The binder covers a highly charged surface of a DUF3842 family protein from Holdemania, made up of the N-terminal loop, a helix bearing neighbouring arginines, a loop carrying glutamate, and a hydrophobic patch near the C-terminus. The binder is an antibody Fv, numbered sequentially along each chain. All structures and binding effects described here are computed, not measured.

Target sequence: MKKDAPLVVVIDGQGGMIGRKLCDQLLEGKPDLSLLALGTNSAATSAMLKGKAKQGATGENPVLVAARRAAVIAGPASIVVADSMLGEITPKMASAIGQSEAEKVLIPLNRCGILIAGVQDCPVDELIEKAAAMILKLIA

Starting antibody: VH: QVQLVESGAEVKKPGSSVKVSCKASGGLKRFSVYSWVRQAPGRGLEWMGRFLPSRGTANYAQNFPGRVTITADKSTSTVYMELRSLTSDDTAVYYCARSIQPSELTVWGQGTMVTVSS VL: AIRMTQSPSTLSASVGDRVTITCRASQTIDIFLAWYQQKPGKAPKLLIYDATTLQSGVPSRFSGSGSGTEFTLTISSLQPDDFATYYCQQFDSDRRFTFGQGTRLEIK

A model of the two together, with the target as the first chain:
């Protein structure tokens, strides 16, 4: 593994399916990508690791540590909102993600008190594809 | 593989400024961070500041208030460090260094000796 | 700013000895500590990052340990090539790097 490769961190919660699909598309586009899959709960982490992602961790502190190292942080937009995902995103997690020097590539879902102006009504899979393409372009 | 090549040694008078350059042979990488570290003769390492190409910004150590400016020119793949209001205490070797991860400096330039004397 | 204090300032040891250098941070830095080796007239060389992870190409006799505020660099069997000055370094949440003052390792 290249030490100088930019680290992409994918964060997801609840069932982990958005994170799973994003990780899979990233690794399809760049199989040697430096990628870390972080779940707010063990089910989300397990879902991502059943796909192409090979490294993952669960919980608050892995997010805090990884946010300091990441070149890109990606996931549902709720990962930057404190107490989102039924409290799975803690205030510390949201702060660490937002304050990170990483580029944030967020999938704009209008859910759970989060409304994003200007987002067209797109299938979730299309938004994930756009996020993956954006990330791959950033790290090229 | 990135190599960092710094400009040549300089002799300066007190009160003047110096601008040291550091050329990155593979270009300025978007997610790399470029630091300047100095070392006075017989002394330890002192971090001065860094430049982030991804944000186009720099941040600085607190012990150089207002005296250091770090800039970059992407077209020439070069990072610059300017130190103003020089005194003899600024006599040192000035290194540029590169990191992708904020906790370590993996690639270092050869160092530039700056001597401040009348 | 976070202060990094190394001990000892100078250490003399024989080839084959186990040596330990300590670095203390004035506040927690979690695992974000690196160790460097510097030989006279040369730029520093990264040995260890993230407190415990050995940089590629560094001999396995070097190891790091610690987290939070106290960290150690250990050389399990000192070799003649290990004569150098060693620095610890942190990168804190306000995005500033701080080096320890250095430890000069002299081989008897």

Each variant is compared with the reference, the best design so far, which is initially the starting antibody.

Heavy-chain R55T with light-chain F32Q gives a far poorer predicted binder. In the reference, heavy-chain Arg55 hydrogen-bonds to the backbone of target Ser100, Glu101 and Ala102, while light-chain Phe32 rests against target Val65, Arg68 and Arg69. Threonine lacks arginine's reach and glutamine lacks the flat ring, so either loss could matter. The variant cannot be placed reliably on the target.

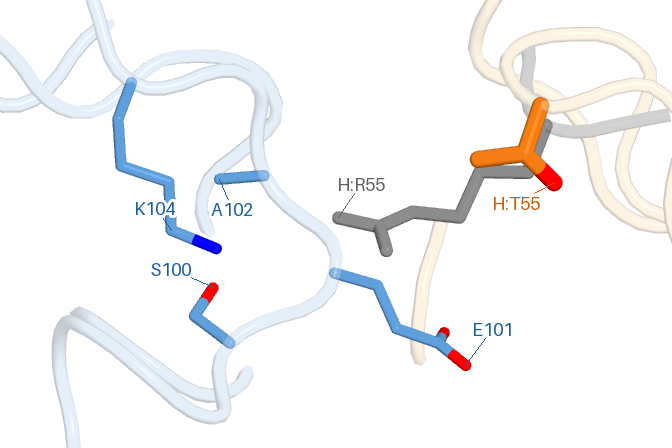
Heavy-chain R55T beside target Ser100, Glu101, Ala102 and Lys104, with the old side chain gray, the new one orange and target residues blue. The close-ups each come from a single predicted structure, whose polar contacts are dashed; the text counts only contacts that most of the models share.

Pairing heavy-chain R55A with heavy-chain E104Y also makes a poorer predicted binder. Alanine has no side-chain donor for the target backbone, and tyrosine cannot reproduce the salt bridge from heavy-chain Glu104 to target Lys3. These are inferences from the old contacts, since the new complex is uncertain.

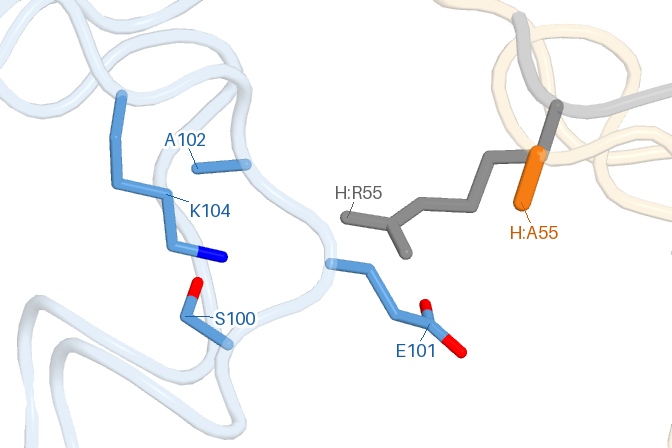
Heavy-chain R55A near target Ser100, Glu101, Ala102 and Lys104.

The variant carrying heavy-chain R55S and light-chain R95F is a much poorer predicted binder. Light-chain Arg95 normally forms a salt bridge with target Glu101 and a hydrogen bond to the backbone of target Gln99. Two arginines thus leave the same loop at once, plausibly depriving it of polar partners, and no trustworthy arrangement emerges.

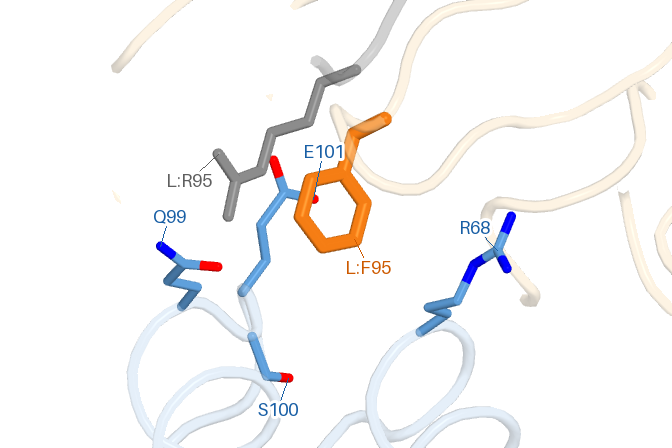
Light-chain R95F with target Arg68, Gln99, Ser100 and Glu101.

Heavy-chain F31Y and E104D together yield a better predicted binder, which becomes the reference. The original phenylalanine touches target Pro6, Ala71, Glu103, Leu138 and Ile139; the tyrosine keeps only Pro6 and Ile139, while heavy-chain Arg30 picks up Leu138. The shorter aspartate preserves the salt bridge to target Lys3, which heavy-chain Gln101 now touches too. Heavy-chain Arg55 loses its bond to target Ala102. This reshuffling offers no obvious explanation for the gain.

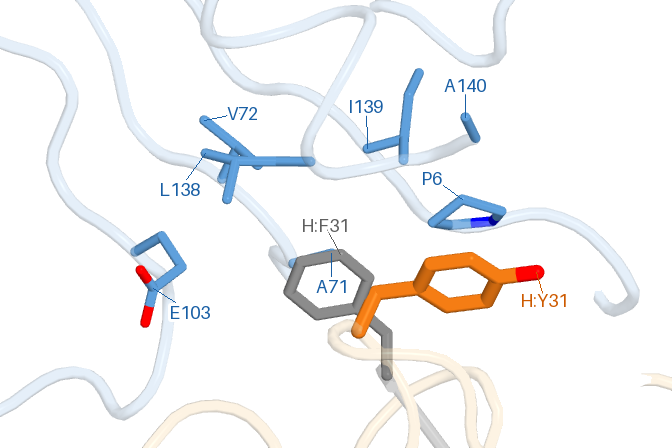
Heavy-chain F31Y among target Pro6, Ala71, Glu103, Leu138 and Ile139.

With heavy-chain K29E and I100R, the antibody is a far poorer predicted binder. Heavy-chain Lys29 only grazes target Ala140, but heavy-chain Ile100 lies against target Asp4, Ala5 and Pro6. A long, charged arginine may fit badly on that partly nonpolar stretch, although without a dependable model of the complex the charge reversal cannot be excused.

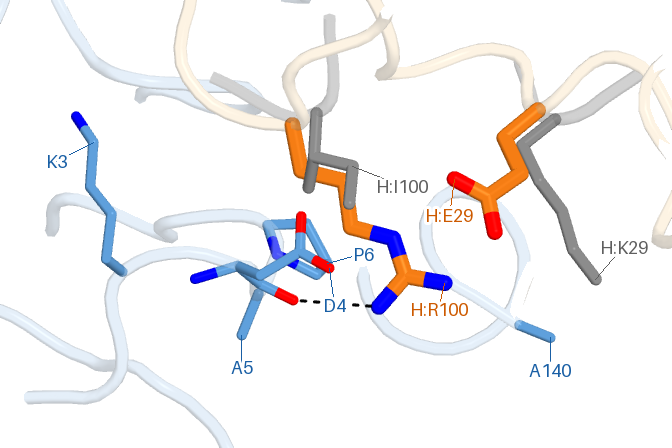
Heavy-chain I100R and K29E near target Lys3, Asp4, Ala5, Pro6 and Ala140.

Heavy-chain I100T plus light-chain D30F produces a poorer predicted binder. Threonine hydrogen-bonds to the backbone of target Asp4 and still touches Pro6, but lets go of Ala5. The phenylalanine settles against target Val65, which the aspartate only brushed. Other contacts appear, including a salt bridge from heavy-chain Arg98 to target Asp4, so the contacts alone do not explain the decline. Isoleucine's nonpolar bulk may be worth more than these additions.

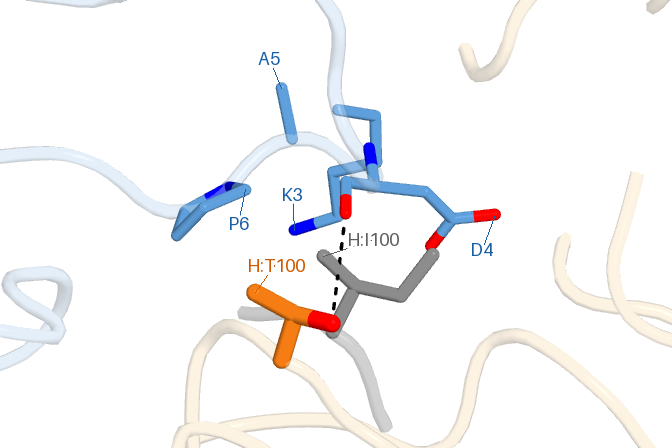
Heavy-chain I100T alongside target Lys3, Asp4, Ala5 and Pro6.

Light-chain Y49E and D50G leave the antibody about as good a predicted binder as the reference, which stays. Glycine gives up the aspartate's salt bridge to target Arg69, and the new glutamate next door takes it over. Contacts with target Lys3 from light-chain Tyr49 and heavy-chain Gln101 disappear. Arg69 seems able to accept an acidic partner from either position.

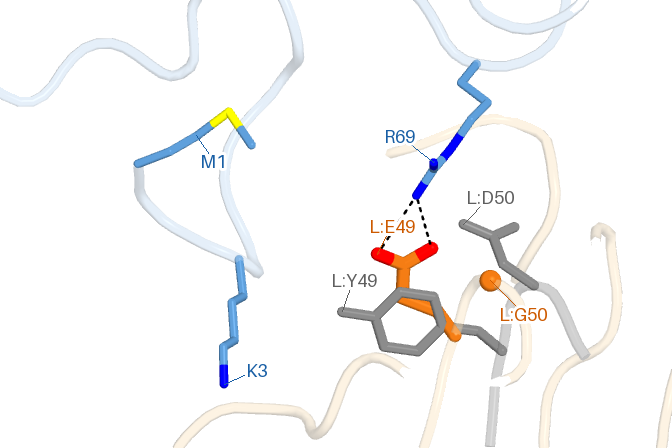
Light-chain Y49E and D50G with target Met1, Lys3 and Arg69.

A much poorer predicted binder results from heavy-chain L52Y with light-chain D92N. The leucine sits against target Glu101, and the aspartate makes only glancing contact with target Arg68. A rigid ring might crowd the glutamate, or removing a negative charge near Arg68 might be costly. The modelled complex is too uncertain to decide.

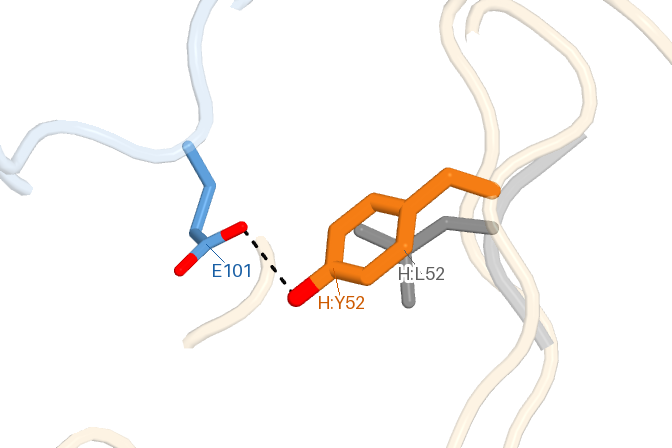
Heavy-chain L52Y next to target Glu101.

Heavy-chain Y31E combined with heavy-chain R55L is likewise a far poorer predicted binder, with no reliable placement. Glutamate brings a charge where the tyrosine meets nonpolar target Pro6 and Ile139, and leucine cannot make arginine's hydrogen bonds to target Ser100 and Glu101. Replacing heavy-chain Arg55 has now accompanied a loss with small, polar and hydrophobic substitutes, though always alongside another mutation.

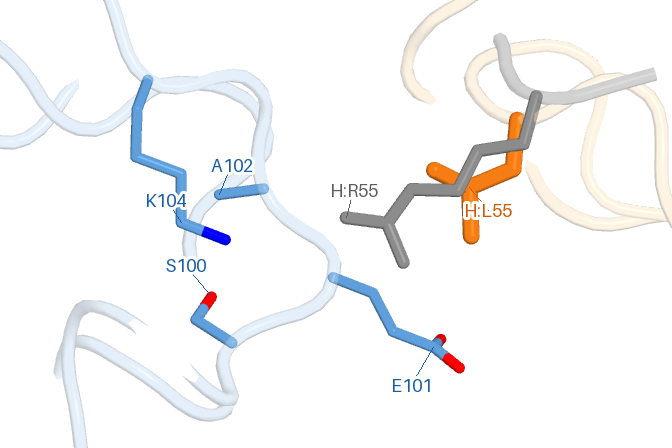
Heavy-chain R55L, with the variant laid onto the earlier design's pose, near target Ser100, Glu101, Ala102 and Lys104.

Heavy-chain D104E and light-chain S93L give a comparable predicted binder, and the reference is kept. Glutamate maintains the salt bridge to target Lys3 and also lies against it, while leucine loses the serine's faint contact with target Arg68. Heavy-chain Lys29 and Thr106 gain contacts with target Ala140 and Lys3, respectively. Either acid appears acceptable at heavy-chain position 104, which suggests, without proving, that F31Y drove the earlier gain.

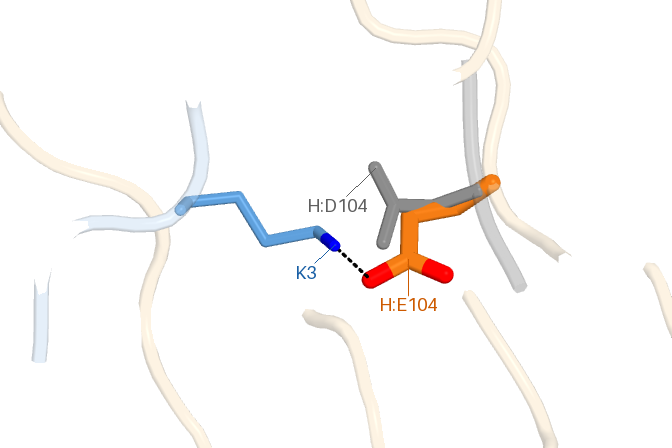
Heavy-chain D104E facing target Lys3.

Introducing heavy-chain Y31V and light-chain F32L makes a poorer predicted binder. Valine keeps target Pro6 but trades Ile139 for Leu138, and leucine keeps target Arg68 but trades Val65 for Arg69. Heavy-chain Arg30 loses Leu138, and heavy-chain Gln101 and Asp104 both release target Lys3. Smaller aliphatic groups may fill these sites less well than rings, loosening the interface farther away.

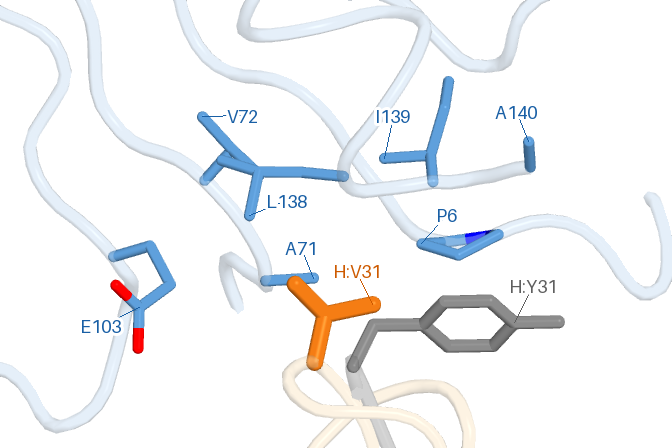
Heavy-chain Y31V among target Pro6, Ala71, Glu103, Leu138 and Ile139.

Heavy-chain L52R with light-chain R95Y is a better predicted binder and takes over as the reference. Where leucine merely touched target Glu101, arginine adds a salt bridge and a hydrogen bond to its backbone. The tyrosine surrenders the old arginine's salt bridge and its bond to target Gln99, but stays against Glu101 and hydrogen-bonds to that residue's backbone. Heavy-chain Arg55 withdraws from Glu101, while the backbone of light-chain Asp92 bonds to target Arg68. In effect, a positive charge moves between chains, so the mutations may work as a pair.

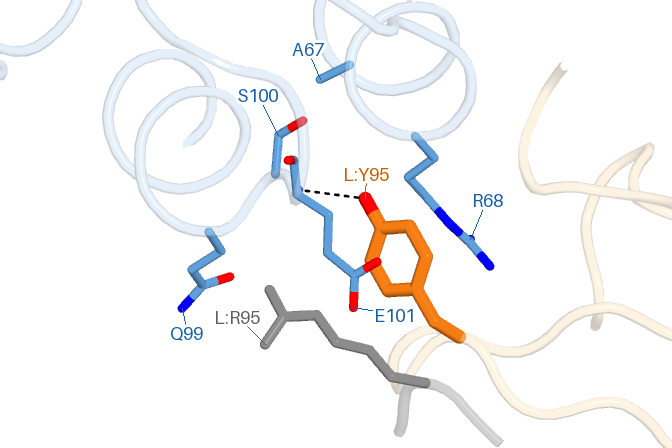
Light-chain R95Y with target Ala67, Arg68, Gln99, Ser100 and Glu101.

Heavy-chain Y31I and light-chain Y95W turn this into a far poorer predicted binder whose position on the target is unresolved. Isoleucine removes the ring that meets target Pro6 and Ile139. Tryptophan is bulkier than tyrosine and lacks the hydroxyl that probably reaches the backbone of target Glu101. Hydrophobicity at the first site and aromaticity at the second are apparently not enough in combination.

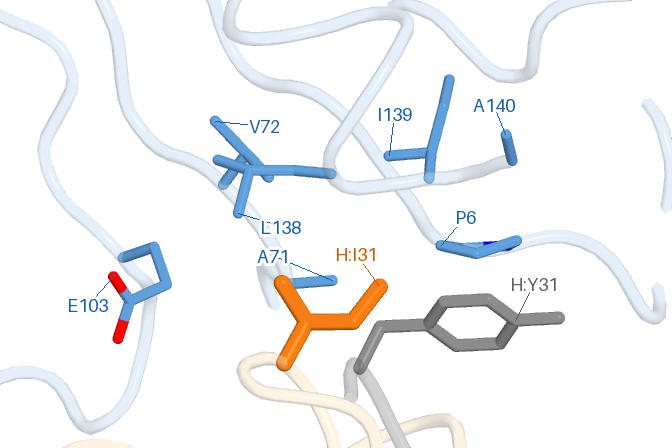
Heavy-chain Y31I among target Pro6, Ala71, Glu103, Leu138 and Ile139.

From heavy-chain D104Q and light-chain D50E comes a better predicted binder, now the reference. Glutamine exchanges the salt bridge to target Lys3 for a hydrogen bond to target Asp4. The longer glutamate keeps its bridge to target Arg69, lies against it, and also pairs with target Lys2. Heavy-chain Gln101 and Thr106 and light-chain Tyr49 all gain hydrogen bonds to Asp4, although Tyr49 leaves Lys3 and heavy-chain Ile100 leaves target Pro6. Removing an acid near Asp4 while extending another toward Lys2 plausibly lets the N-terminal loop settle differently.

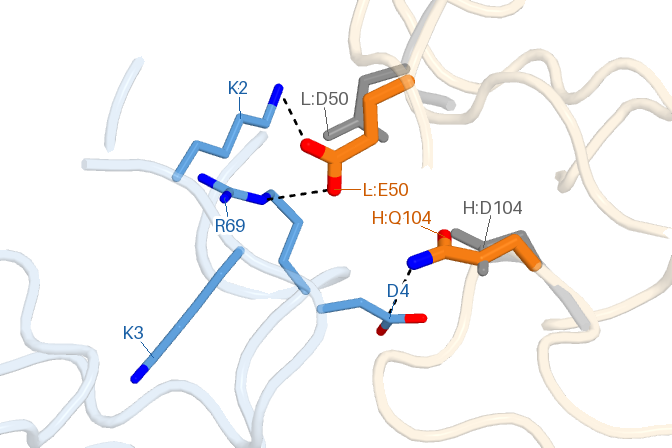
Light-chain D50E and heavy-chain D104Q with target Lys2, Lys3, Asp4 and Arg69.

Heavy-chain S103D with light-chain E50D is a poorer predicted binder. The serine has no lasting target contact, whereas its replacement forms a salt bridge with target Arg69. The shortened light-chain acid holds Arg69 but switches from target Lys2 to Lys3. Despite some new packing, heavy-chain Gln101, Gln104 and Thr106 all lose their hydrogen bonds to target Asp4, which may outweigh the added salt bridge.

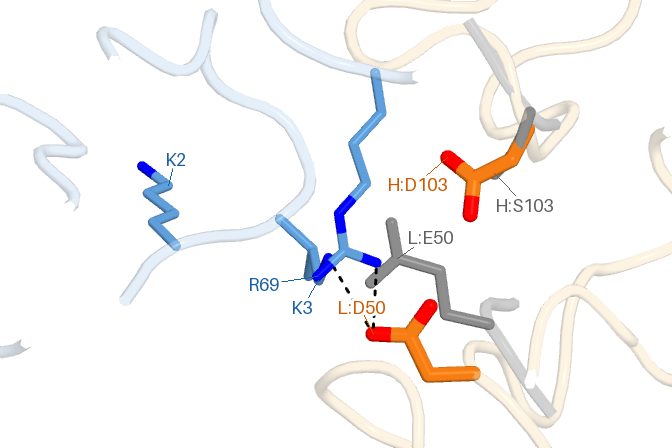
Light-chain E50D and heavy-chain S103D with target Lys2, Lys3 and Arg69.

Combining heavy-chain S103D with heavy-chain T106L also gives a poorer predicted binder. Here the aspartate scarcely reaches target Arg69, and leucine cannot supply threonine's hydrogen bond to target Asp4. Heavy-chain Gln101 turns to Arg69, and it, heavy-chain Gln104 and light-chain Tyr49 lose their bonds to Asp4. Both S103D variants disrupt this network, perhaps through repulsion between acids, but neither tests that mutation alone.

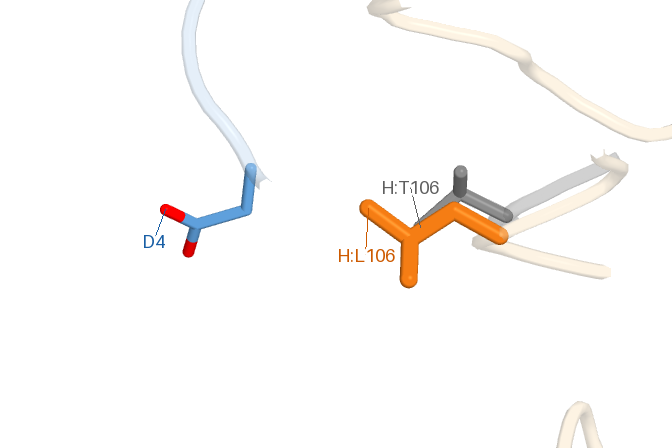
Heavy-chain T106L beside target Asp4.

The best design overall is the reference carrying heavy-chain F31Y, L52R and E104Q with light-chain D50E and R95Y. It is a far better predicted binder than the starting antibody, and its interface is modelled with confidence.

Final antibody: VH: QVQLVESGAEVKKPGSSVKVSCKASGGLKRYSVYSWVRQAPGRGLEWMGRFRPSRGTANYAQNFPGRVTITADKSTSTVYMELRSLTSDDTAVYYCARSIQPSQLTVWGQGTMVTVSS VL: AIRMTQSPSTLSASVGDRVTITCRASQTIDIFLAWYQQKPGKAPKLLIYEATTLQSGVPSRFSGSGSGTEFTLTISSLQPDDFATYYCQQFDSDYRFTFGQGTRLEIK

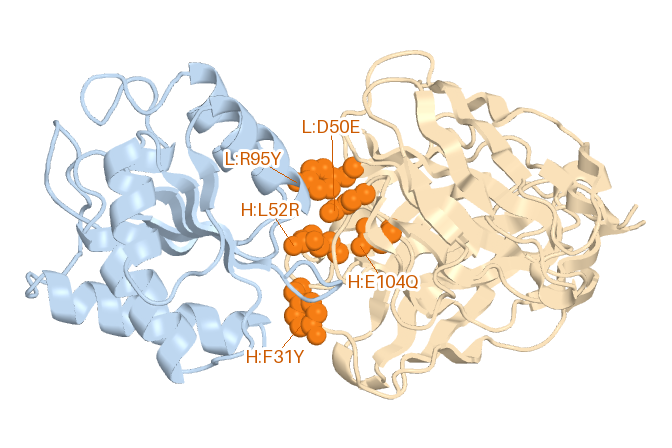
The whole final complex, with the target pale blue, the binder pale orange and side chains that differ from the start as orange spheres.

Because the mutations come in pairs, the preferences of individual positions remain inferences. Around target Glu101, the predictions favor long, positive hydrogen-bond donors: heavy-chain Arg50 and Arg52 for salt bridges, and heavy-chain Arg55 for the loop's backbone, supported by light-chain Tyr95. They favor aromatic rings at heavy-chain position 31, against target Pro6 and Ile139, and at light-chain position 32, against target Val65, Arg68 and Arg69. Heavy-chain Arg30 complements target Glu103.

At the N-terminal loop, the predictions favor nonpolar heavy-chain Ile100 and neutral hydrogen-bonding partners for target Asp4, namely heavy-chain Gln101, Gln104 and Thr106 and light-chain Tyr49. Acids suit the basic residues nearby, with light-chain Glu50 spanning target Lys2 and Arg69 and light-chain Asp30 meeting target Arg68. The predictions argue against replacing heavy-chain Arg55 or Ile100, removing either aromatic ring, or adding an acid at heavy-chain position 103 at the expense of the hydrogen bonds around target Asp4.